Minibinder design against Haloarculaceae CheW

The binder covers a surface of the chemotaxis protein CheW from Haloarculaceae that is formed mostly by strands, with a short helical stretch at one side. Nonpolar side chains lie here among acidic, basic and neutral polar ones. All structures and binding effects described are computed, and however plausible, none has been measured.

Target sequence: MSGGTATVDAPEQVLVFSLGADRFCVGIDRIDEIVEADTVSSLPGAPPLVEGVMNLRGETTTVIDPSSVLDGDSTATTRQVIIFDTDDDRKVGWLVDRVHRVEDLADPETEPVEDNQYVEGILQTDDGFVLWVAPGPVHSRLD

Starting binder, 68 residues: SRRARIRKRMRILAGVMKVGRQNMAELKEEYRKSGGAMSREEFERRFKNLRTWYFAARAEYLSLKAQL

Modelled complex:
């Protein structure tokens, strides 16, 4: 299909989460699991994006705080870590205030967001609008 | 593989179910502590949504489990 060569299609399923009062989502295919934040070990002297590390089944996972990158009003009350698969086999986790749900998107309307490389667009969900995040650009900040 | 993808999806849904139970418990406590700031109608609407999301995740989890 010639019309599909440059399109970014919304994922069929997303995980909805929050940073403060703001709602975000990522395609569920980018996610490995969801775990509690209570096992994150802080690293003094780490880059500002990096919150710390955690051990998952014997492997070290880098945990980042995405709130500054996504302009969220994150509170000190972080609840979960979303673990992502990356293209280079490293494990990266995002500290989020709250994971809410998986939502199925049947032909969703998307609105583009200009001048924000971290956000693919705005999606209408059953519970309002959410910002659809591109994990790749966020993770590239670790390079 | 197909089985690995199914198991990964189930792991995510198990996490969502656990969070859903926590969110329902926290909403009940928020309502109790609200001192009337949250109306009964608001509480019931929000709780119904959380319950619906929880059971949707559970239904998908069980459907995937049956495929293994």
């Amino acid at each position: 299909m010639s019309g599909g060569t440059a399109t970014v299609d919304a994922p069929e399923q997303v995980l909805v989460f929050s940073l403060g009062a703001d709602r975000f989502c990522v395609g569920i295919d980018r996610i490995d699991e969801i775990v509690e934040a209570d096992t994150v070990s802080s690293l003094p002297g780490a880059p500002p994006l990096v919150e710390g590390v955690m051990n998952l089944r014997g492997e070290t996972t880098t945990v980042i705080d995405p709130s500054s990158v996504l302009d969220g009003d994150s509170t000190a009350t972080t609840r979960q870590v979303i673990i992502f698969d990356t293209d280079d086999d490293r494990k990266v986790g995002w500290l989020v205030d709250r994971v809410h749900r998986v939502e199925d998107l049947a032909d969703p309307e998307t609105e583009p967001v200009e001048d924000n490389q971290y956000v693919e667009g705005i999606l209408q969900t059953d519970d309002g609008f959410v910002l659809w995040v591109a994990p790749g650009p966020v993770h590239s900040r670790l390079d | 593989s197909r089985r690995a993808r199914i198991r990964k999806r189930m792991r995510i849904l198990a996490g969502v179910m656990k969070v859903g139970r926590q969110n329902m418990a926290e909403l009940k406590e928020e309502y109790r502590k609200s001192g009337g700031a949250m109306s009964r109608e608001e509480f019931e609407r929000r709780f119904k949504n959380l319950r619906t999301w929880y059971f949707a995740a559970r239904a998908e989890y069980l459907s995937l489990k049956a495929q293994l």

The binder lays its first helix along this surface, and its second helix adds contacts through Trp53 and Glu60. Each variant makes one change to the current lead, initially the starting design, and is compared with it. Changes always refer to binder residues.

Val16→Phe alters a first-helix residue that only grazes the target's Leu15, Ile34, Arg101 and Val102. Predicted affinity falls sharply. The model cannot place this variant reliably, so its contacts are unknown. The light contacts of valine may reflect a space too shallow for a ring.

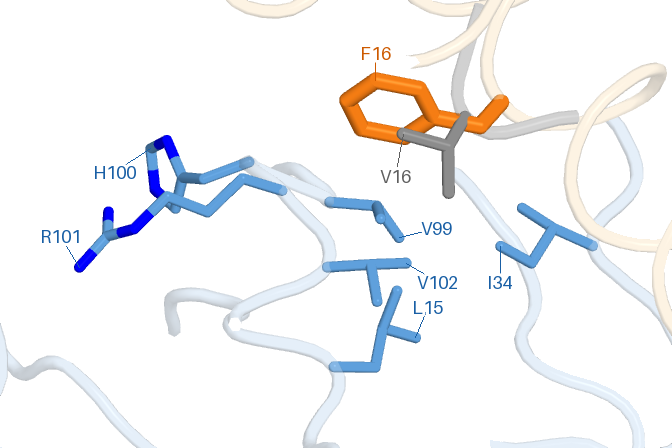
Val16→Phe near target Leu15, Ile34, Arg101 and Val102, with the old side chain gray, the new one orange and target residues blue. The close-ups each come from a single predicted structure, whose polar contacts are dashed; only those that persist from model to model count as bonds in the text.

Arg11→Tyr replaces a first-helix arginine that forms a salt bridge with target Asp32, hydrogen-bonds to its backbone and rests against Glu33. The variant is much less likely to bind, by the model. No dependable bound arrangement emerges. Tyrosine has no positive charge to offer these acidic residues, which probably accounts for the loss.

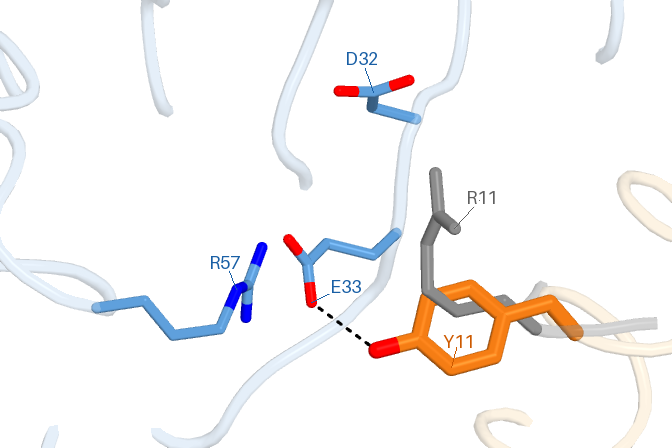
Arg11→Tyr with target Asp32, Glu33 and Arg57.

In Asn23→Phe, the original first-helix residue lies against target Arg98 and hydrogen-bonds both to it and to the backbone of Val99. The change is computed to be strongly unfavorable. The binder's position becomes uncertain, plausibly because a bulky ring cannot supply the hydrogen bonds of a small amide.

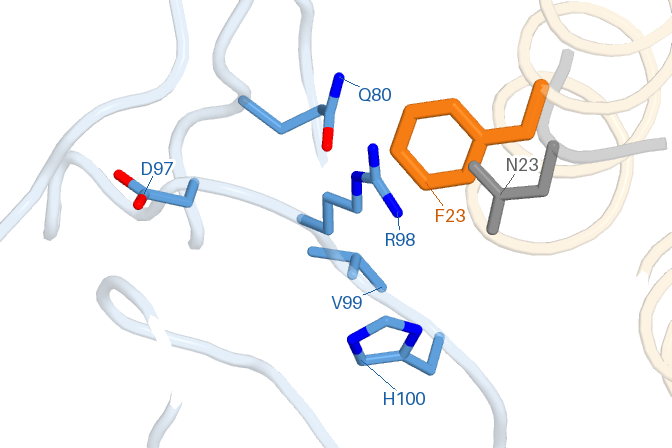
Asn23→Phe with target Gln80, Arg98, Val99 and His100.

Val19→His acts one helical turn earlier, where valine sits against target Gln80 and Val99. Predicted affinity drops steeply. Histidine keeps the contact with Gln80 but loses Val99, suggesting that a polar ring fits poorly against this partly nonpolar patch.

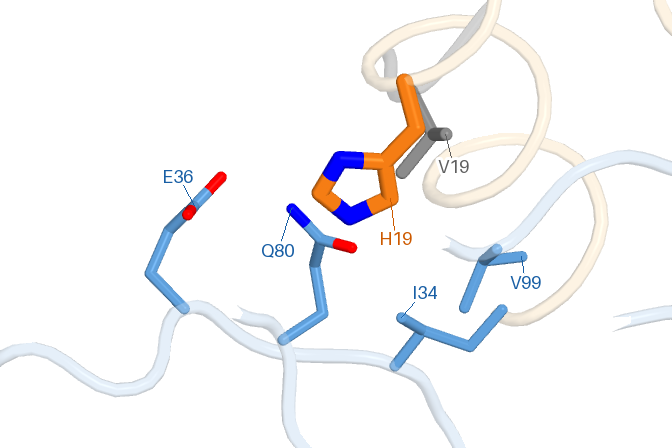
Val19→His with target Ile34, Glu36, Gln80 and Val99.

Val19→Ile lengthens the same valine, which touches target Gln80 and Val99, by one carbon. Predicted affinity rises, and this variant becomes the current lead. Isoleucine retains both neighbors and also reaches target Ile34. The extra carbon probably buries more nonpolar surface while preserving valine's branching next to the backbone.

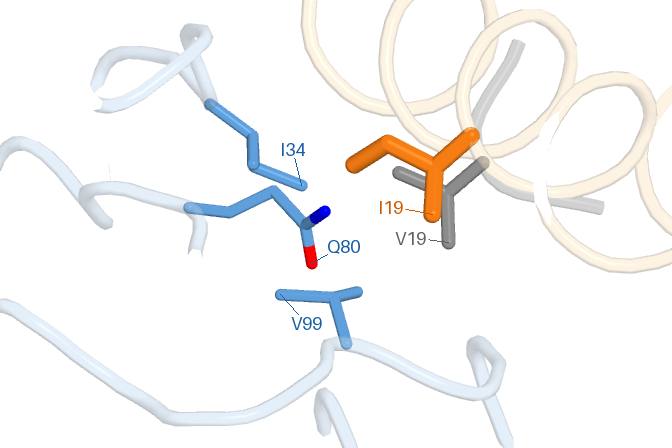
Val19→Ile with target Ile34, Gln80 and Val99.

Leu13→Phe changes a first-helix leucine that leans on target Val102. The change is computed to be favorable, so the current lead now carries both Phe13 and Ile19. The ring spans target Ile28 and Val102, and this broader nonpolar cover likely explains the gain. Nearby, binder Ile12 gives up its own contact with Ile28, while binder Arg9 regains a salt bridge to target Asp29 seen in the starting design.

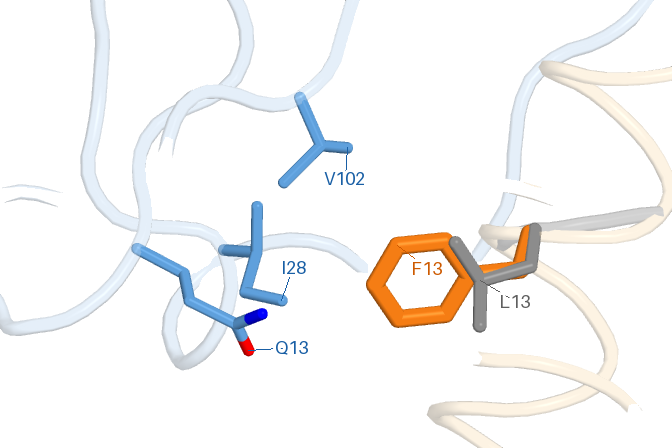
Leu13→Phe with target Gln13, Ile28 and Val102.

Ile19→Asn puts an amide in place of the isoleucine that meets target Ile34, Gln80 and Val99. By the model, binding becomes far less likely. Asparagine touches and hydrogen-bonds to Gln80, and binder Asn23 settles against target Arg98, but the contacts with Ile34 and Val99 disappear. The new hydrogen bond seems a poor trade for that nonpolar packing.

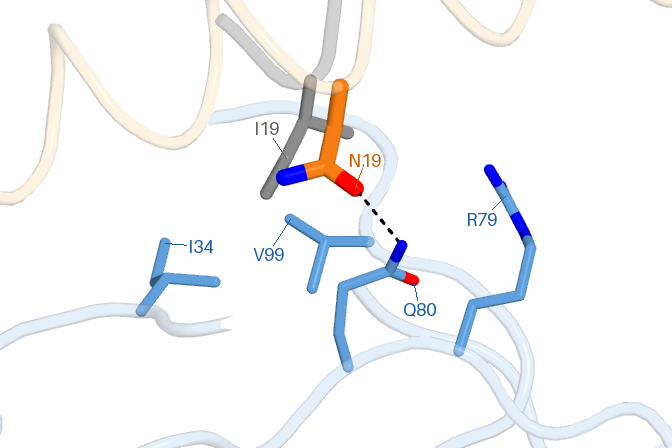
Ile19→Asn with target Ile34, Arg79, Gln80 and Val99.

Ile19→Thr introduces a smaller, hydroxyl-bearing side chain at the same contact with target Ile34, Gln80 and Val99. Predicted affinity falls. Threonine hydrogen-bonds to Gln80 and still touches Val99, though it no longer reaches Ile34; binder Asn23 again rests against target Arg98. Keeping a methyl group and the Val99 contact may be why it costs less than asparagine.

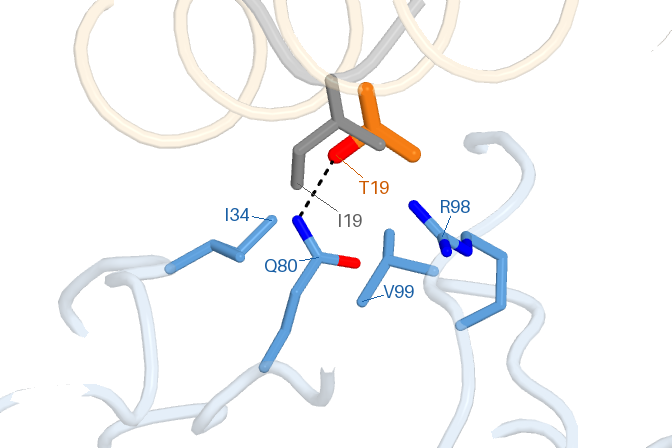
Ile19→Thr with target Ile34, Gln80, Arg98 and Val99.

Phe13→Asn removes the ring lying across target Ile28 and Val102. The change is computed to be unfavorable. Asparagine only brushes Val102, presumably leaving the nonpolar patch poorly covered. Binder Lys8 gains a hydrogen bond to the backbone of target Asp29, and binder Glu60 is no longer close to the like-charged target Asp104, but these shifts do not offset the loss.

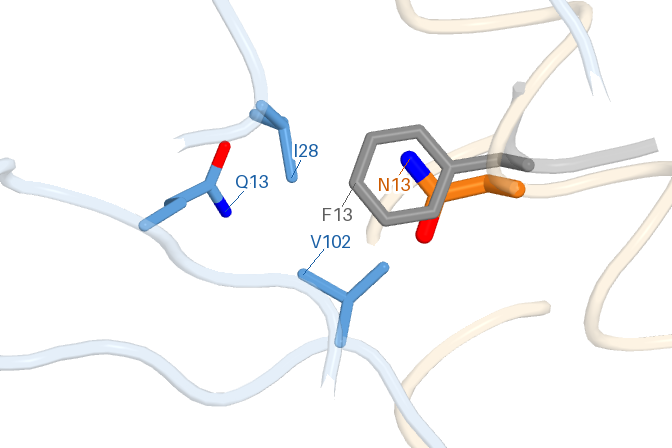
Phe13→Asn with target Gln13, Ile28 and Val102.

With Phe13→Lys, a flexible, charged chain takes over from the ring on target Ile28 and Val102. The fall in predicted affinity is large. Lysine touches Val102 and hydrogen-bonds to target Gln13, while binder Arg9 loses its own bond to that glutamine. Binder Lys8 again bonds to the target's Asp29 backbone. Losing Ile28 and bringing a charge beside nonpolar residues probably both contribute.

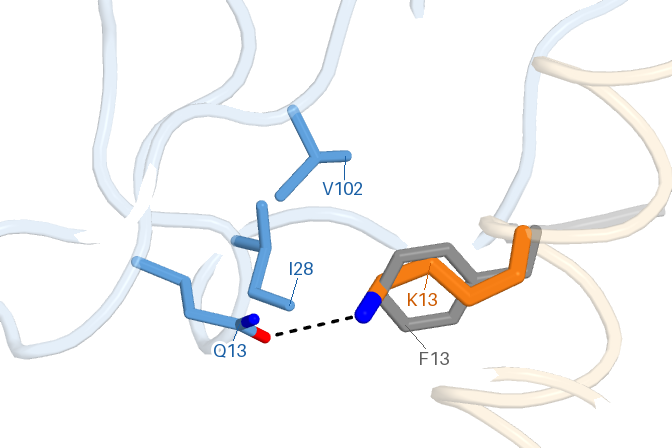
Phe13→Lys with target Gln13, Ile28 and Val102.

Phe13→Tyr adds a hydroxyl to the ring that contacts target Ile28 and Val102. The model makes this variant less likely to bind. Tyrosine keeps Val102 and hydrogen-bonds to target Gln13, but it loses Ile28, and binder Glu60 loses its bond to the glutamine. As with lysine, the polar tip appears to displace an existing partner of Gln13 while giving up nonpolar contact.

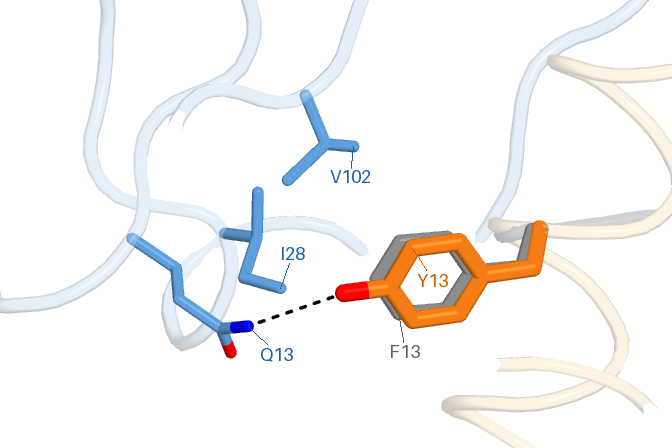
Phe13→Tyr with target Gln13, Ile28 and Val102.

Lys8→Phe concerns a lysine early in the first helix that lies along target Asp32 and forms a salt bridge with Asp85. Predicted affinity falls a long way. The salt bridge is gone and the ring makes only faint contact with Asp32. This acidic area seems to need a positive charge, much as it does at binder position 11.

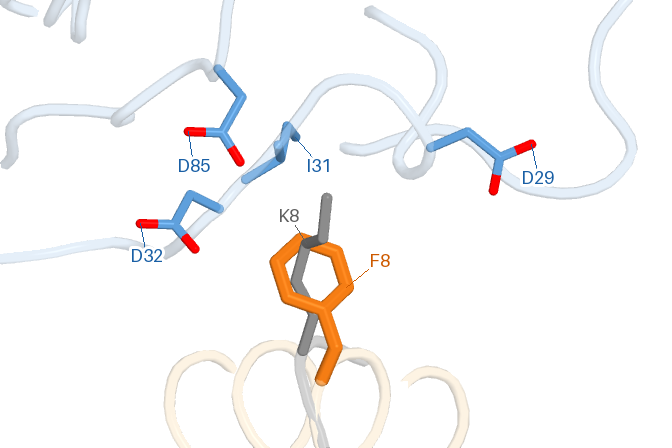
Lys8→Phe with target Asp29, Ile31, Asp32 and Asp85.

Ile12→Tyr enlarges a first-helix residue that rests on Ile31, in a target loop. The computed effect is highly unfavorable. The model finds no trustworthy placement for the binder, so contacts cannot explain the result, although a large ring with a polar tip may simply not fit there.

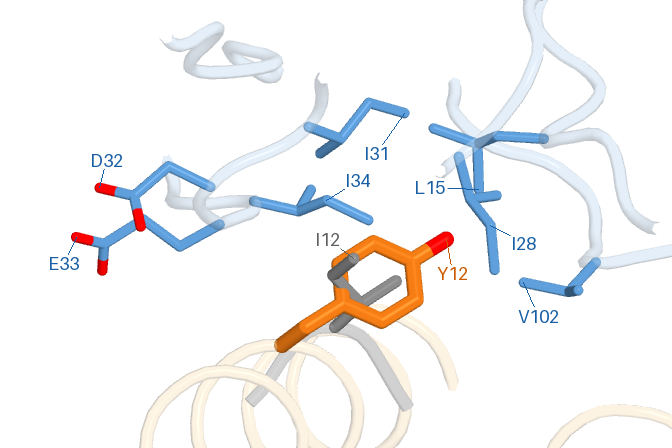
Ile12→Tyr with target Leu15, Ile28, Ile31, Ile34 and Val102.

Trp53→Asp is on the second helix, where tryptophan lies against target Arg101. Predicted affinity declines. Aspartate still touches Arg101 but forms no salt bridge with it, and binder Glu26 loses its salt bridge to target Arg79. A broad aromatic face can stack against arginine, and a small opposite charge is apparently no substitute.

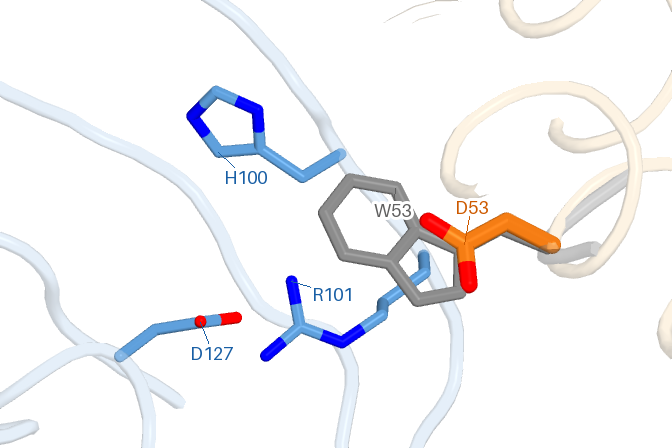
Trp53→Asp with target His100, Arg101 and Asp127.

Asn23→Leu offers a nonpolar side chain of similar size in place of the amide that hydrogen-bonds to target Arg98 and the Val99 backbone. This variant is far less likely to bind, by the model. Leucine loses both bonds and touches target His100 instead, while binder Ile19 loses target Ile34. Binder Arg11 gains a salt bridge to target Glu33 and binder Val16 meets target Arg101, without making up the difference. Together with the phenylalanine result, this points to a need for hydrogen bonding at position 23.

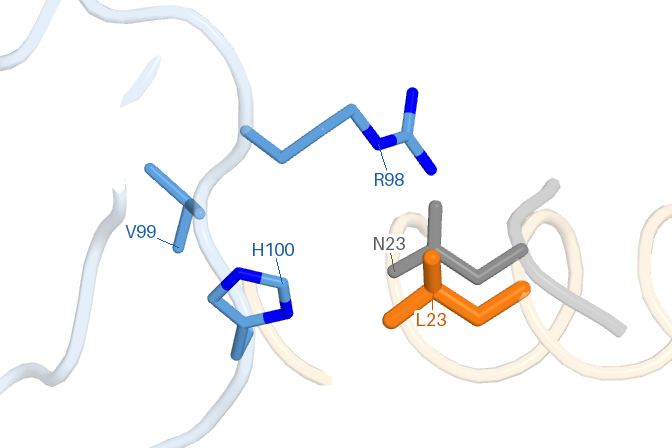
Asn23→Leu with target Arg98, Val99 and His100.

Trp53→Gln swaps the ring beside target Arg101 for a neutral amide. The change is computed to be unfavorable. Glutamine also touches Arg101, so the contacts alone do not explain the loss. Since aspartate fares worse than tryptophan too, the area of the ring may be what counts.

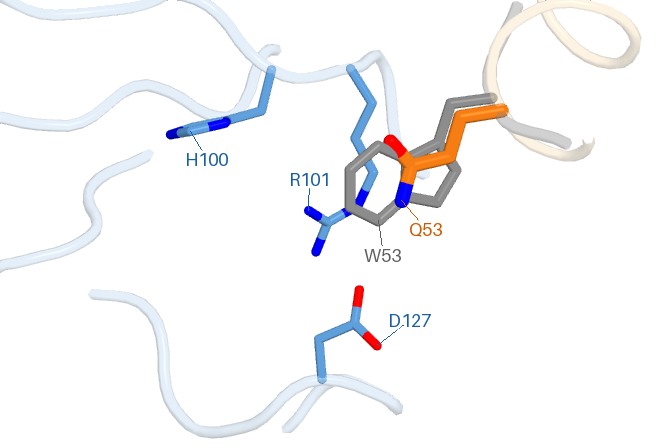
Trp53→Gln with target His100, Arg101 and Asp127.

Asn23→Gln extends the amide that bonds to target Arg98 and the Val99 backbone by one carbon. Predicted affinity goes down. Glutamine keeps the backbone bond but merely lies against Arg98, and binder Trp53 picks up a contact with target His100. The retained bond may be why the penalty is milder than for leucine or phenylalanine, while asparagine's length seems better matched to both partners.

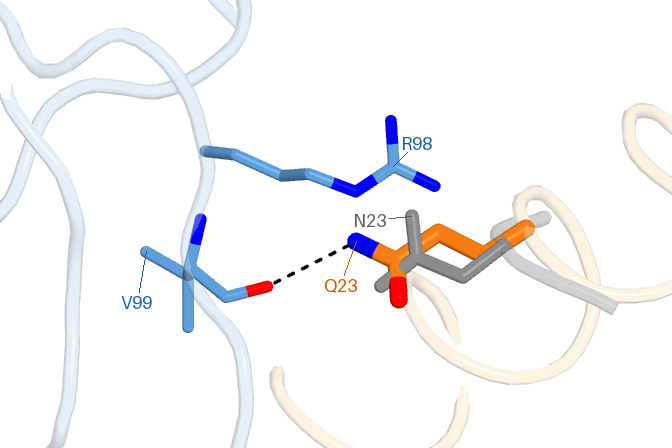
Asn23→Gln with target Arg98 and Val99.

Ile19→Leu moves the branch point of the side chain that meets target Ile34, Gln80 and Val99. By the model, binding is less likely. Leucine touches the same residues, but the surroundings shift. Binder Asn23 gains a hydrogen bond to target Gln80 and a contact with Arg98, and binder Trp53 reaches target His100. Meanwhile, binder Glu26 loses its salt bridge to target Arg79, and binder Glu60 its hydrogen bond to target Gln13. Shape at position 19 may therefore affect how the whole binder sits.

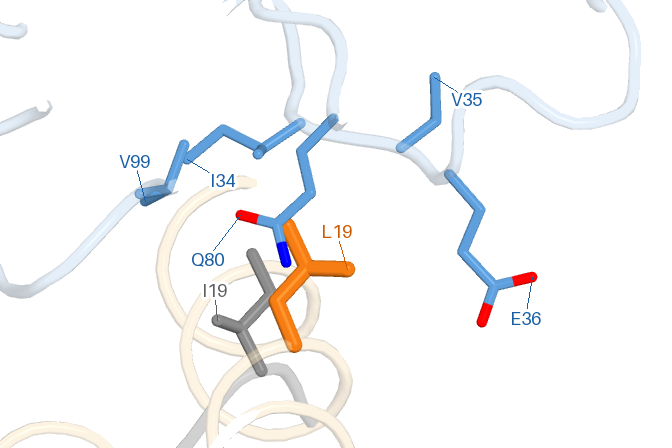
Ile19→Leu with target Ile34, Glu36, Gln80 and Val99.

Glu26→Ser shortens a first-helix glutamate that forms salt bridges with target Arg79 and Arg98. Predicted affinity falls. Serine makes no lasting contact with the target, probably because it has neither the reach nor the charge to engage these arginines.

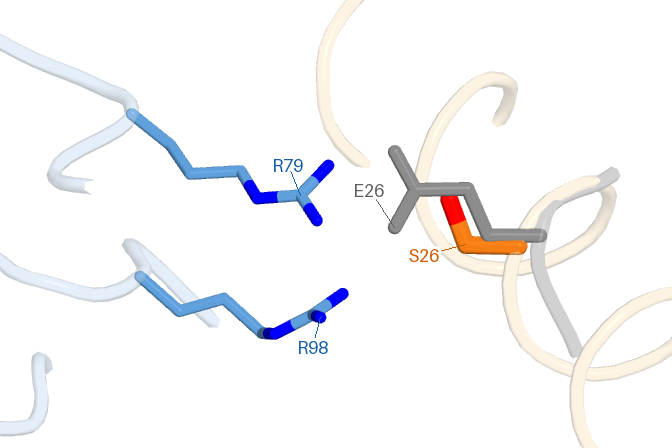
Glu26→Ser with target Arg79 and Arg98.

The best design overall carries Leu13→Phe and Val19→Ile. Its predicted affinity is far above that of the starting design, and its interface is modelled with confidence.

Final binder: SRRARIRKRMRIFAGVMKIGRQNMAELKEEYRKSGGAMSREEFERRFKNLRTWYFAARAEYLSLKAQL

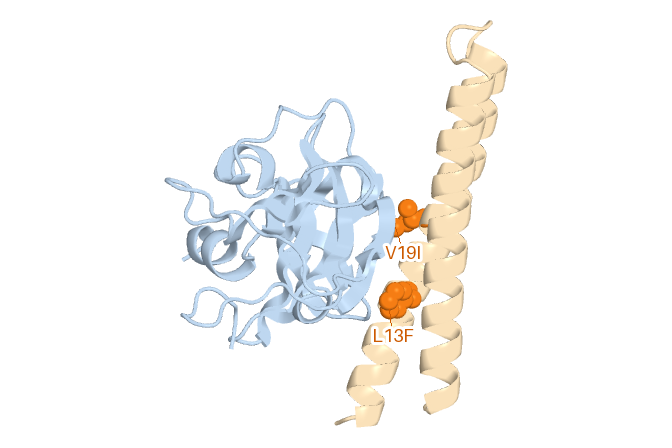
The final complex, with the target pale blue, the binder pale orange and the side chains that differ from the start as orange spheres.

The predictions favor a first helix that presents closely fitted nonpolar side chains between charged ends. Binder position 13 does best with phenylalanine across target Ile28 and Val102, and position 19 with isoleucine against target Ile34, Gln80 and Val99. Polar replacements at either position lower predicted affinity even when they make a hydrogen bond. Added bulk helps only in some places: binder Ile12 and Val16 are both favored over the aromatic residues tried there.

Around these contacts, the predictions favor positive charges at binder Lys8 and Arg11, facing target Asp85 and Asp32, and a negative charge at binder Glu26, facing target Arg79 and Arg98. Position 23 prefers the short amide of asparagine, which bonds to both Arg98 and the Val99 backbone of the target. On the second helix, tryptophan at position 53 is favored over smaller polar residues against target Arg101. Binder Arg9, Gln22 and Glu60 also make polar contacts, but no variant tests them directly. By the model, the changes to avoid are those that remove the charge pairs, put nonpolar groups at position 23, crowd positions 12 and 16, or trade nonpolar cover at positions 13 and 19 for a hydrogen bond.